The target, an HTH luxR-type domain-containing protein from unclassified Chloroflexota: MSIWHTFQKFFRPETTPVSQRSFALEGDLLVSLEQLARYRGSTPRKVAADLLERELQLVEVERETWEKWQSLTEREQQVAALICLQYRTHQIATRLQIAPETVRSHVHNILHKMDLPNRIALRQLLTGWDFSSWA

The starting design, an antibody Fv: VH: QVQLVQSGAEVKKPGASVKVSCKASGYTFLVHSIHWVRQAPGQRLEWMGDIDPAINYTGYNQKFKGRVTITRDTSASTAYMELSSLRSEDTAVYYCARHRRRSLDSWGQGTLVTVSS VL: DIVMTQSPLSLPVTPGEPASISCRSRQSLQNDDGDTGLAWYLQKPGQSPQLLIYKASERASGVPDRFSGSGSGTDFTLKISRVEAEDVGVYYCFQSFDQPYTFGGGTKLEIK

Predicted complex (target, then binder):
Amino acid sequence: MSIWHTFQKFFRPETTPVSQRSFALEGDLLVSLEQLARYRGSTPRKVAADLLERELQLVEVERETWEKWQSLTEREQQVAALICLQYRTHQIATRLQIAPETVRSHVHNILHKMDLPNRIALRQLLTGWDFSSWA
Amino acid sequence: QVQLVQSGAEVKKPGASVKVSCKASGYTFLVHSIHWVRQAPGQRLEWMGDIDPAINYTGYNQKFKGRVTITRDTSASTAYMELSSLRSEDTAVYYCARHRRRSLDSWGQGTLVTVSS
Amino acid sequence: DIVMTQSPLSLPVTPGEPASISCRSRQSLQNDDGDTGLAWYLQKPGQSPQLLIYKASERASGVPDRFSGSGSGTDFTLKISRVEAEDVGVYYCFQSFDQPYTFGGGTKLEIK
């Protein structure tokens, strides 16, 4: 028995109702879920819960990412967009008419504000974003 | 409250591998990276590498020359660090820590790995 | 690798008196806008490290205000305005500016 299970008993033994809500699934979604559960050797209930939990976490990641993006200056956003379009430092410098050293400073600022280690992680985090208008 | 709970101490022979787990709770696991740091007896803390669990992206300290592998299990909110080809110099306490705001703000309790013949 | 050098290596202090610990990096840890990838940790005997200061000067949650961080560029200082017995341990600076991230050698604070 885990220490957390024991701890819960001390603070709210049997006085906290289990809050559950349910919804029905029909049609092609239910069939797909049942097929996936069979493939994984699991149950439809567990597979659905796992998928939903992952999606809810990803929603929070996206919200946090948007907040960090908003903390960037206009120039930093331009540099970040061009990094995601796979421009190299000198190409960014030429495009924005600034020194390569200034681009490197912006990149460090972007990575620090977004809590990322390098440009590769930045591109991966923003993979789903559309920067085509900056091209 | 944020907690990082690591697997228990291990005794290994040279040439073996060890895999240490780090289970996170009290925050959304995918939002913050997990870093691995070790400390040999009487020595300074040494950064080994990290993982961003949302994008499954890893970085490694080249000192370990590919002997370190960092992974995660999203559904278990758990990160793992595997160190292969163990040497006696790898005897250390291994920590996981959460990275937030350019710092390691929450640390696991540490896992002692002893490498002896 | 960014080498981080701490001084002193050992710091005996009388309770109630101030303490000052220096950390010097071989490279600047600071962005153009002043954002700094420098943190301070305390490792008490037998315990995991705990965060004291991040971004050179920001106190972590729950850290007493007798701890303060200052500095910029390559020179950083941790100050304890009035040392208490619970402050005993090893203090480390840490840079998260460029990988591989690196720690200082540590400063052992002891009570005289």

Binder residues carry the label HC (heavy chain) or LC (light chain) and are numbered sequentially along each chain, without an antibody numbering scheme. All structures were computed, and the effect of each change on binding was judged by a model rather than measured.

The site spanned two stretches of the target. One was helical and included Q57, L58, E60, V61 and E64. The other ran from helical S105, H108, N109 and H112, through a loop at D115 to N118, into a helix bearing I120, A121, Q124 and L125. In the starting design, CDR-H1 lay against the first stretch, and CDR-H2 reached from target V61 to the helix around A121. CDR-H3 met target H112 and D115, while the light chain covered the area around H108.

The variant LC Y101V scored about the same as the starting design. The tyrosine, in CDR-L3, had only grazed target P117, and the smaller valine made no consistent contact. Elsewhere, HC R102 gained a hydrogen bond to target H112, with no net benefit. The aromatic ring appeared to contribute little, and the change was not kept.

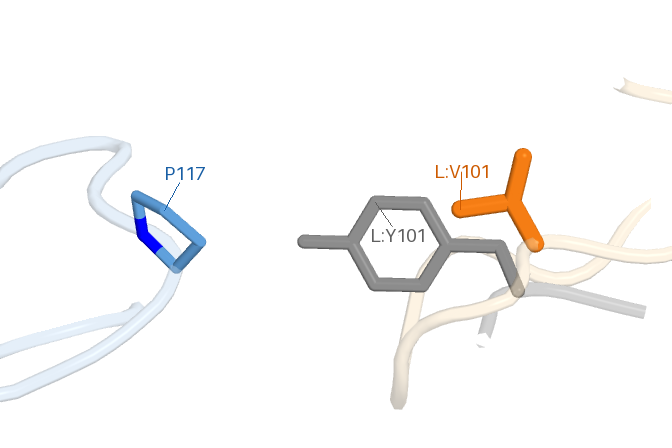
LC Y101V near target P117, with the old side chain in gray, the new one in orange and the target in blue. These views use one predicted model apiece and draw its polar contacts as dashes; the description keeps to bonds found in a majority of the models.

HC T28H scored below the starting design. This CDR-H1 threonine had rested against target Q57 and E60, and with histidine the model could not place the binder reliably. An imidazole ring may have been too bulky for a spot that a short polar side chain had filled.

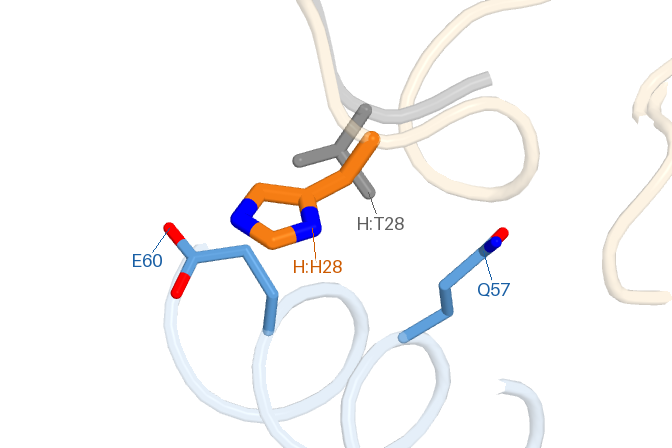
HC T28H with target Q57 and E60.

With LC N31R, in CDR-L1, the binder was predicted to bind much more weakly than the starting design. The asparagine had lain against target H108 and formed a hydrogen bond with N109. The variant gave no dependable binding geometry, so its contacts could not be read. Arginine is long and positively charged, and it probably could not reproduce the close approach of a small neutral amide.

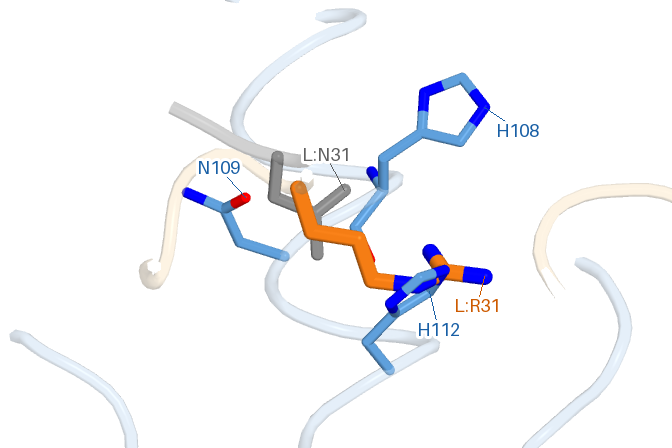
LC N31R, laid onto the earlier design's pose, with target H108, N109 and H112.

LC N31F, at the same position, scored far below the starting design, and the arrangement of the complex was again uncertain. Phenylalanine can stack against histidine, but its side chain could not replace the hydrogen bond to target N109. Since a charged and a nonpolar replacement both fared badly, their shared bulk, or the loss of the amide, was a likelier cause than charge.

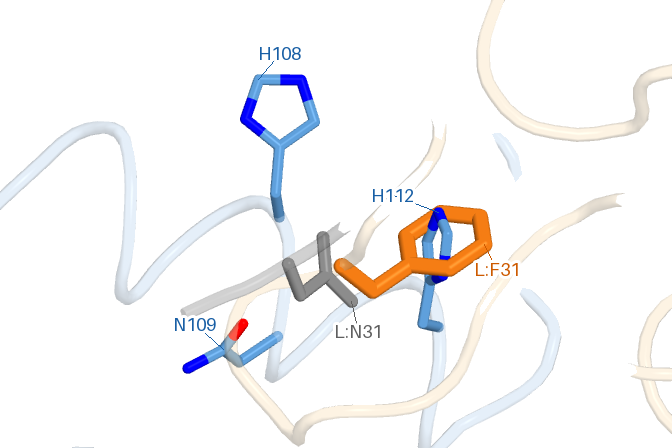
LC N31F, superimposed on the earlier design's pose, with target H108, N109 and H112.

The change HC I55L, in CDR-H2, weakened predicted binding relative to the starting design. Isoleucine had nestled against target A121, Q124 and L125, whereas leucine kept Q124 and L125 but lost A121. The two side chains have the same size and differ in where they branch, which suggested that this helical surface was sensitive to shape as well as hydrophobicity.

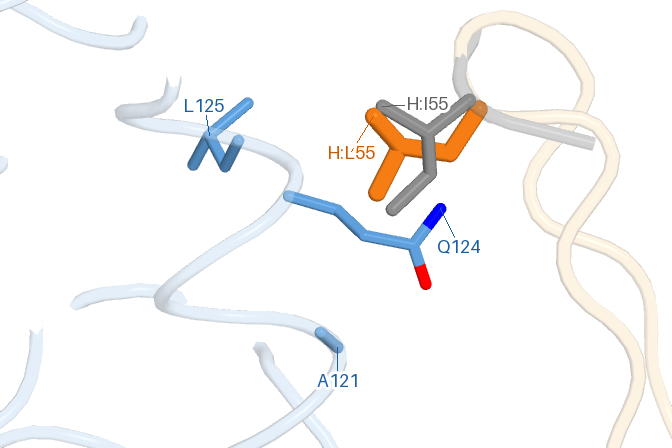
HC I55L with target A121, Q124 and L125.

HC T28D scored far below the starting design. Where threonine had touched target Q57 and E60, aspartate left the model without a trustworthy placement of the binder. Aspartate is close to threonine in size, so repulsion between its carboxylate and target E60 was a plausible explanation. Like histidine, it also lacks the methyl group and branched shape that may have helped threonine fit.

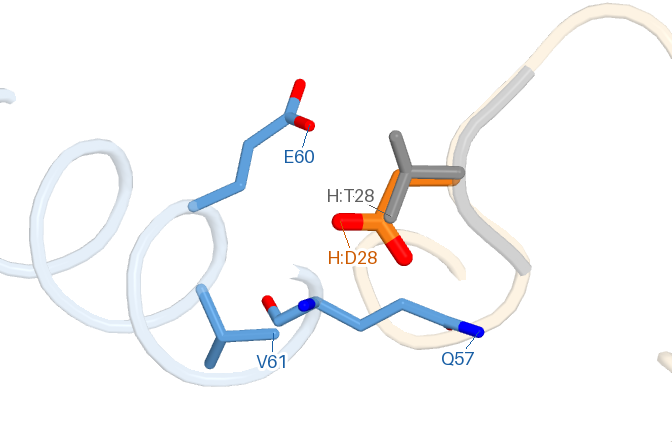
HC T28D, laid onto the earlier design's pose, with target Q57, E60 and V61.

The variant HC I55V was predicted to bind much more weakly than the starting design. Valine keeps the branching of isoleucine but is a carbon shorter, and it may have failed to span target A121, Q124 and L125. The modelled complex was too uncertain to confirm this. Taken with the leucine result, it suggested that both reach and branching mattered here.

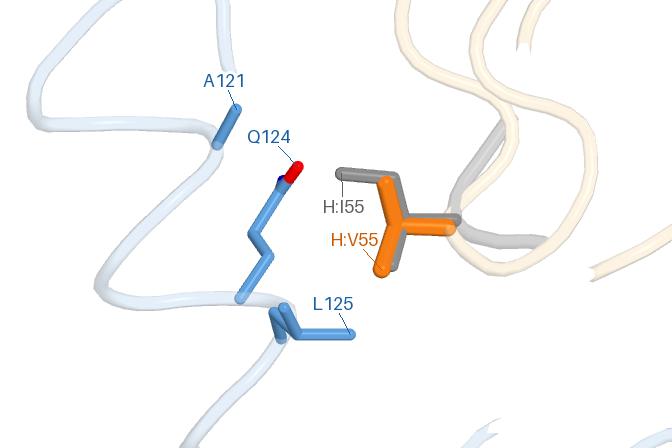
HC I55V beside target A121, Q124 and L125.

At the neighbouring CDR-H2 position, HC A54L scored below the starting design. The alanine methyl group had sat against target V61, and no reliable binding mode emerged with leucine. A larger nonpolar side chain can bury more surface, but only if there is room, and here there may have been little.

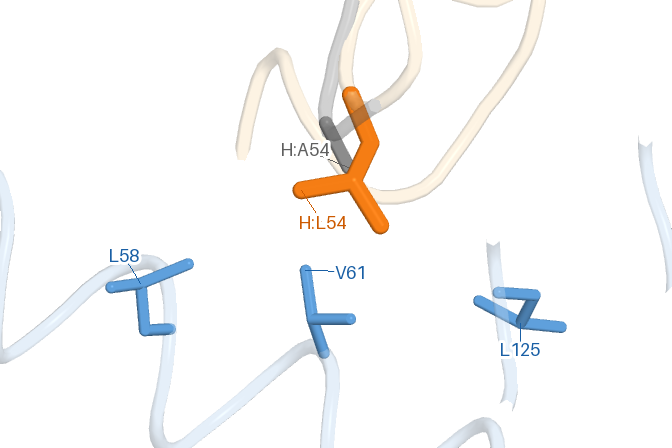
HC A54L with target L58, V61 and L125.

HC V31A put the design far below its starting score. This CDR-H1 valine had fitted against target E60, V61 and E64, across a turn of the helix. With alanine, the model no longer positioned the binder with confidence. Glutamates have nonpolar stems beneath their charged tips, and removing the two methyl groups of valine probably gave up packing against those stems and target V61.

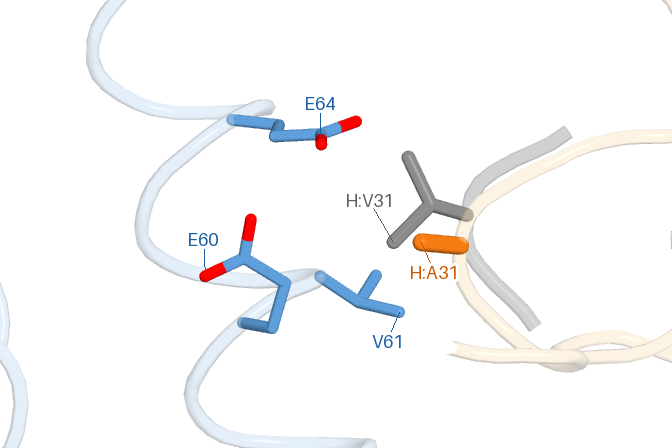
HC V31A with target E60, V61 and E64.

With HC D52L, in CDR-H2, the binder was predicted to bind more tightly than the starting design. Aspartate and leucine each only brushed target L116, so direct contact did not explain the gain. Elsewhere, HC Y57 came to rest on target P117 and LC F97 gained a backbone hydrogen bond with target H112, while LC D32 lost its hydrogen bond to target S105. Removing a charge beside a nonpolar part of the target loop may have lowered the cost of excluding water. The variant became the best design so far, and HC D52L was carried forward.

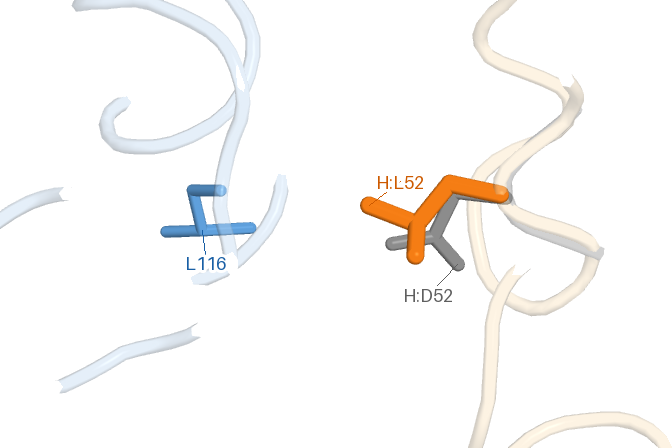
HC D52L near target L116.

Added to that design, HC H99F scored above it. In CDR-H3, both the old and the new ring lay against target D115, and the differences appeared around them. HC R101 and HC R102 gained backbone hydrogen bonds with target D115, the latter a bond also seen in the starting design, and HC F29 gained one with target Q57. LC D33 lost a hydrogen bond to target N109, but it was also no longer close to the like charge of target E76.

Phenylalanine is slightly larger and less polar than histidine, and it may have seated CDR-H3 better against the target loop. HC D52L/H99F was now the best design so far.

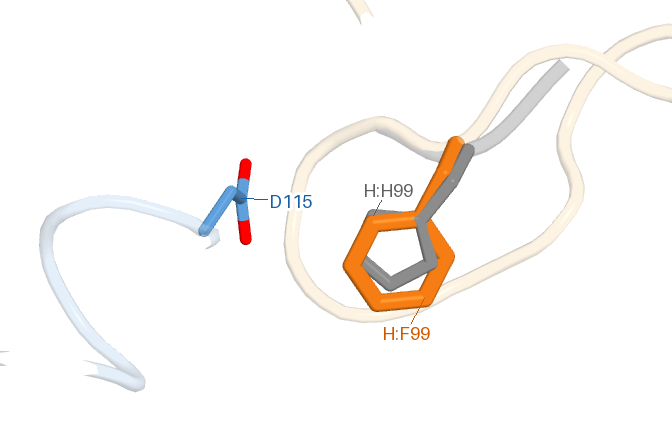
HC H99F with target D115.

LC G37S left predicted binding essentially level with the best design so far. The glycine, in CDR-L1, had made no lasting contact, and serine added a hydrogen bond to target H112. LC D32 also regained its bond to target S105, while HC F29 lost its backbone bond with target Q57. New hydrogen bonds often merely replace bonds to water, and the gains and losses here may have cancelled. The change was not retained.

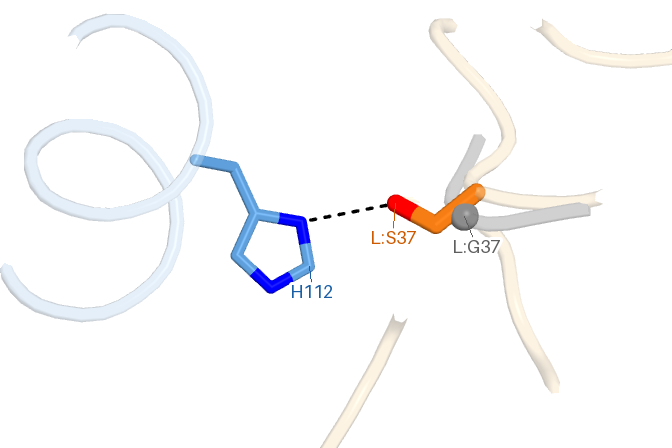
LC G37S with target H112.

The variant LC D98R was predicted to bind more weakly than the best design so far. The CDR-L3 aspartate had formed a hydrogen bond with target H108, which arginine only skimmed. Its neighbour LC F97 also lost its packing against that histidine, although LC N31 gained contact there. A short hydrogen-bond acceptor seemed to suit target H108 better than a long, positively charged donor.

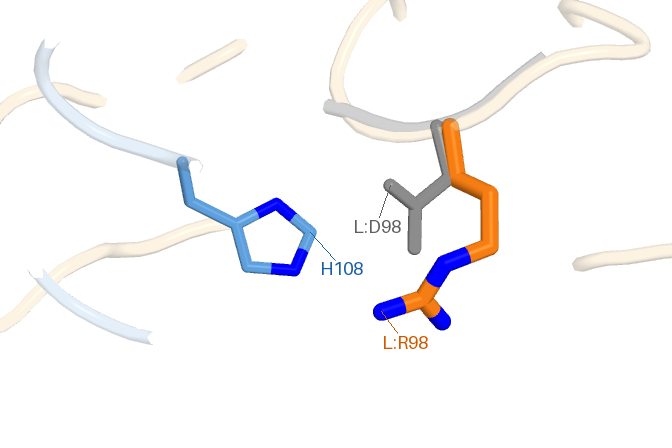
LC D98R with target H108.

HC A54M scored below the best design so far. Methionine kept the contact that alanine had made with target V61 and also reached L58, but HC Y57 lost its packing against target Q124. The longer side chain may have nudged CDR-H2 away from the helix carrying Q124. This agreed with the leucine result at the same position and illustrated how an added contact can cost another nearby.

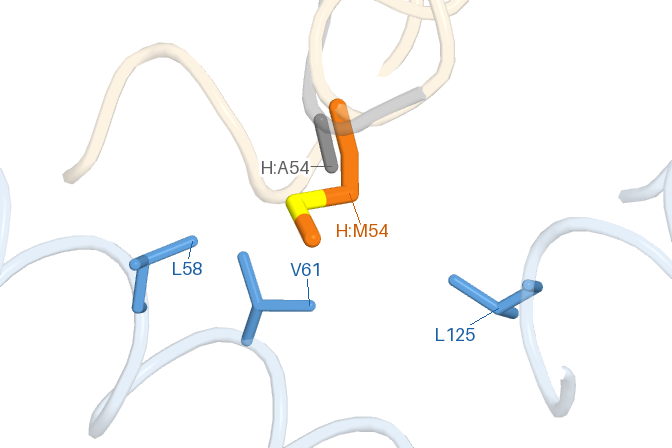
HC A54M with target L58, V61 and L125.

The best design overall was HC D52L/H99F: VH: QVQLVQSGAEVKKPGASVKVSCKASGYTFLVHSIHWVRQAPGQRLEWMGDILPAINYTGYNQKFKGRVTITRDTSASTAYMELSSLRSEDTAVYYCARFRRRSLDSWGQGTLVTVSS VL: DIVMTQSPLSLPVTPGEPASISCRSRQSLQNDDGDTGLAWYLQKPGQSPQLLIYKASERASGVPDRFSGSGSGTDFTLKISRVEAEDVGVYYCFQSFDQPYTFGGGTKLEIK

It scored far above the starting design, although the model was only moderately confident in its interface.

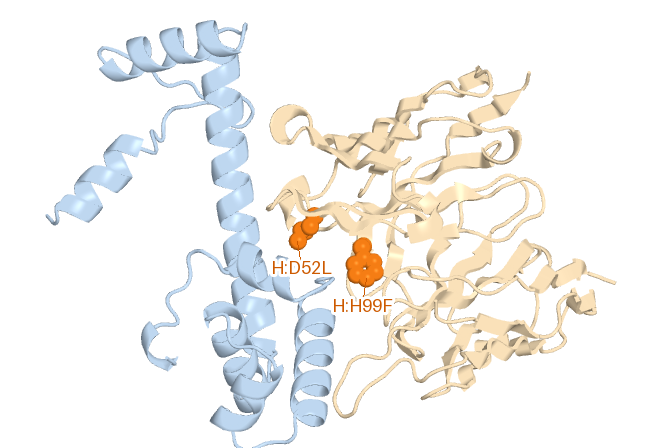
The whole final complex, with the target in pale blue, the binder in pale orange and the side chains changed by HC D52L/H99F as orange spheres.

Along the target helix from Q57 to E64, the predictions favored compact side chains: threonine at HC 28, valine at HC 31 and alanine at HC 54. Against target A121, Q124 and L125, they preferred isoleucine at HC 55 to either of its close relatives. Around the target loop at D115 and L116, they favored nonpolar residues, leucine at HC 52 and phenylalanine at HC 99, whose benefits appeared to be indirect. Near target H108, they preferred short polar groups, asparagine at LC 31 and aspartate at LC 98, although in the final model the asparagine lay against target S105.

Several positions that were never varied also carried the modelled interface. HC L30 met target Q57 and L58, HC Y57 covered the surface from target P117 to Q124, HC R102 formed a salt bridge with target D115, and LC F97 lay against target H108 and H112.

The predictions argued against a ring or a negative charge at HC 28, a smaller residue at HC 31 or HC 55, added bulk at HC 54 or LC 31, and charge reversal at LC 98. They were indifferent to the changes tried at LC 37 and LC 101. Overall, they favored a binder that preserved its close fit on the target's helices and offered a less polar surface beside the target's D115 loop.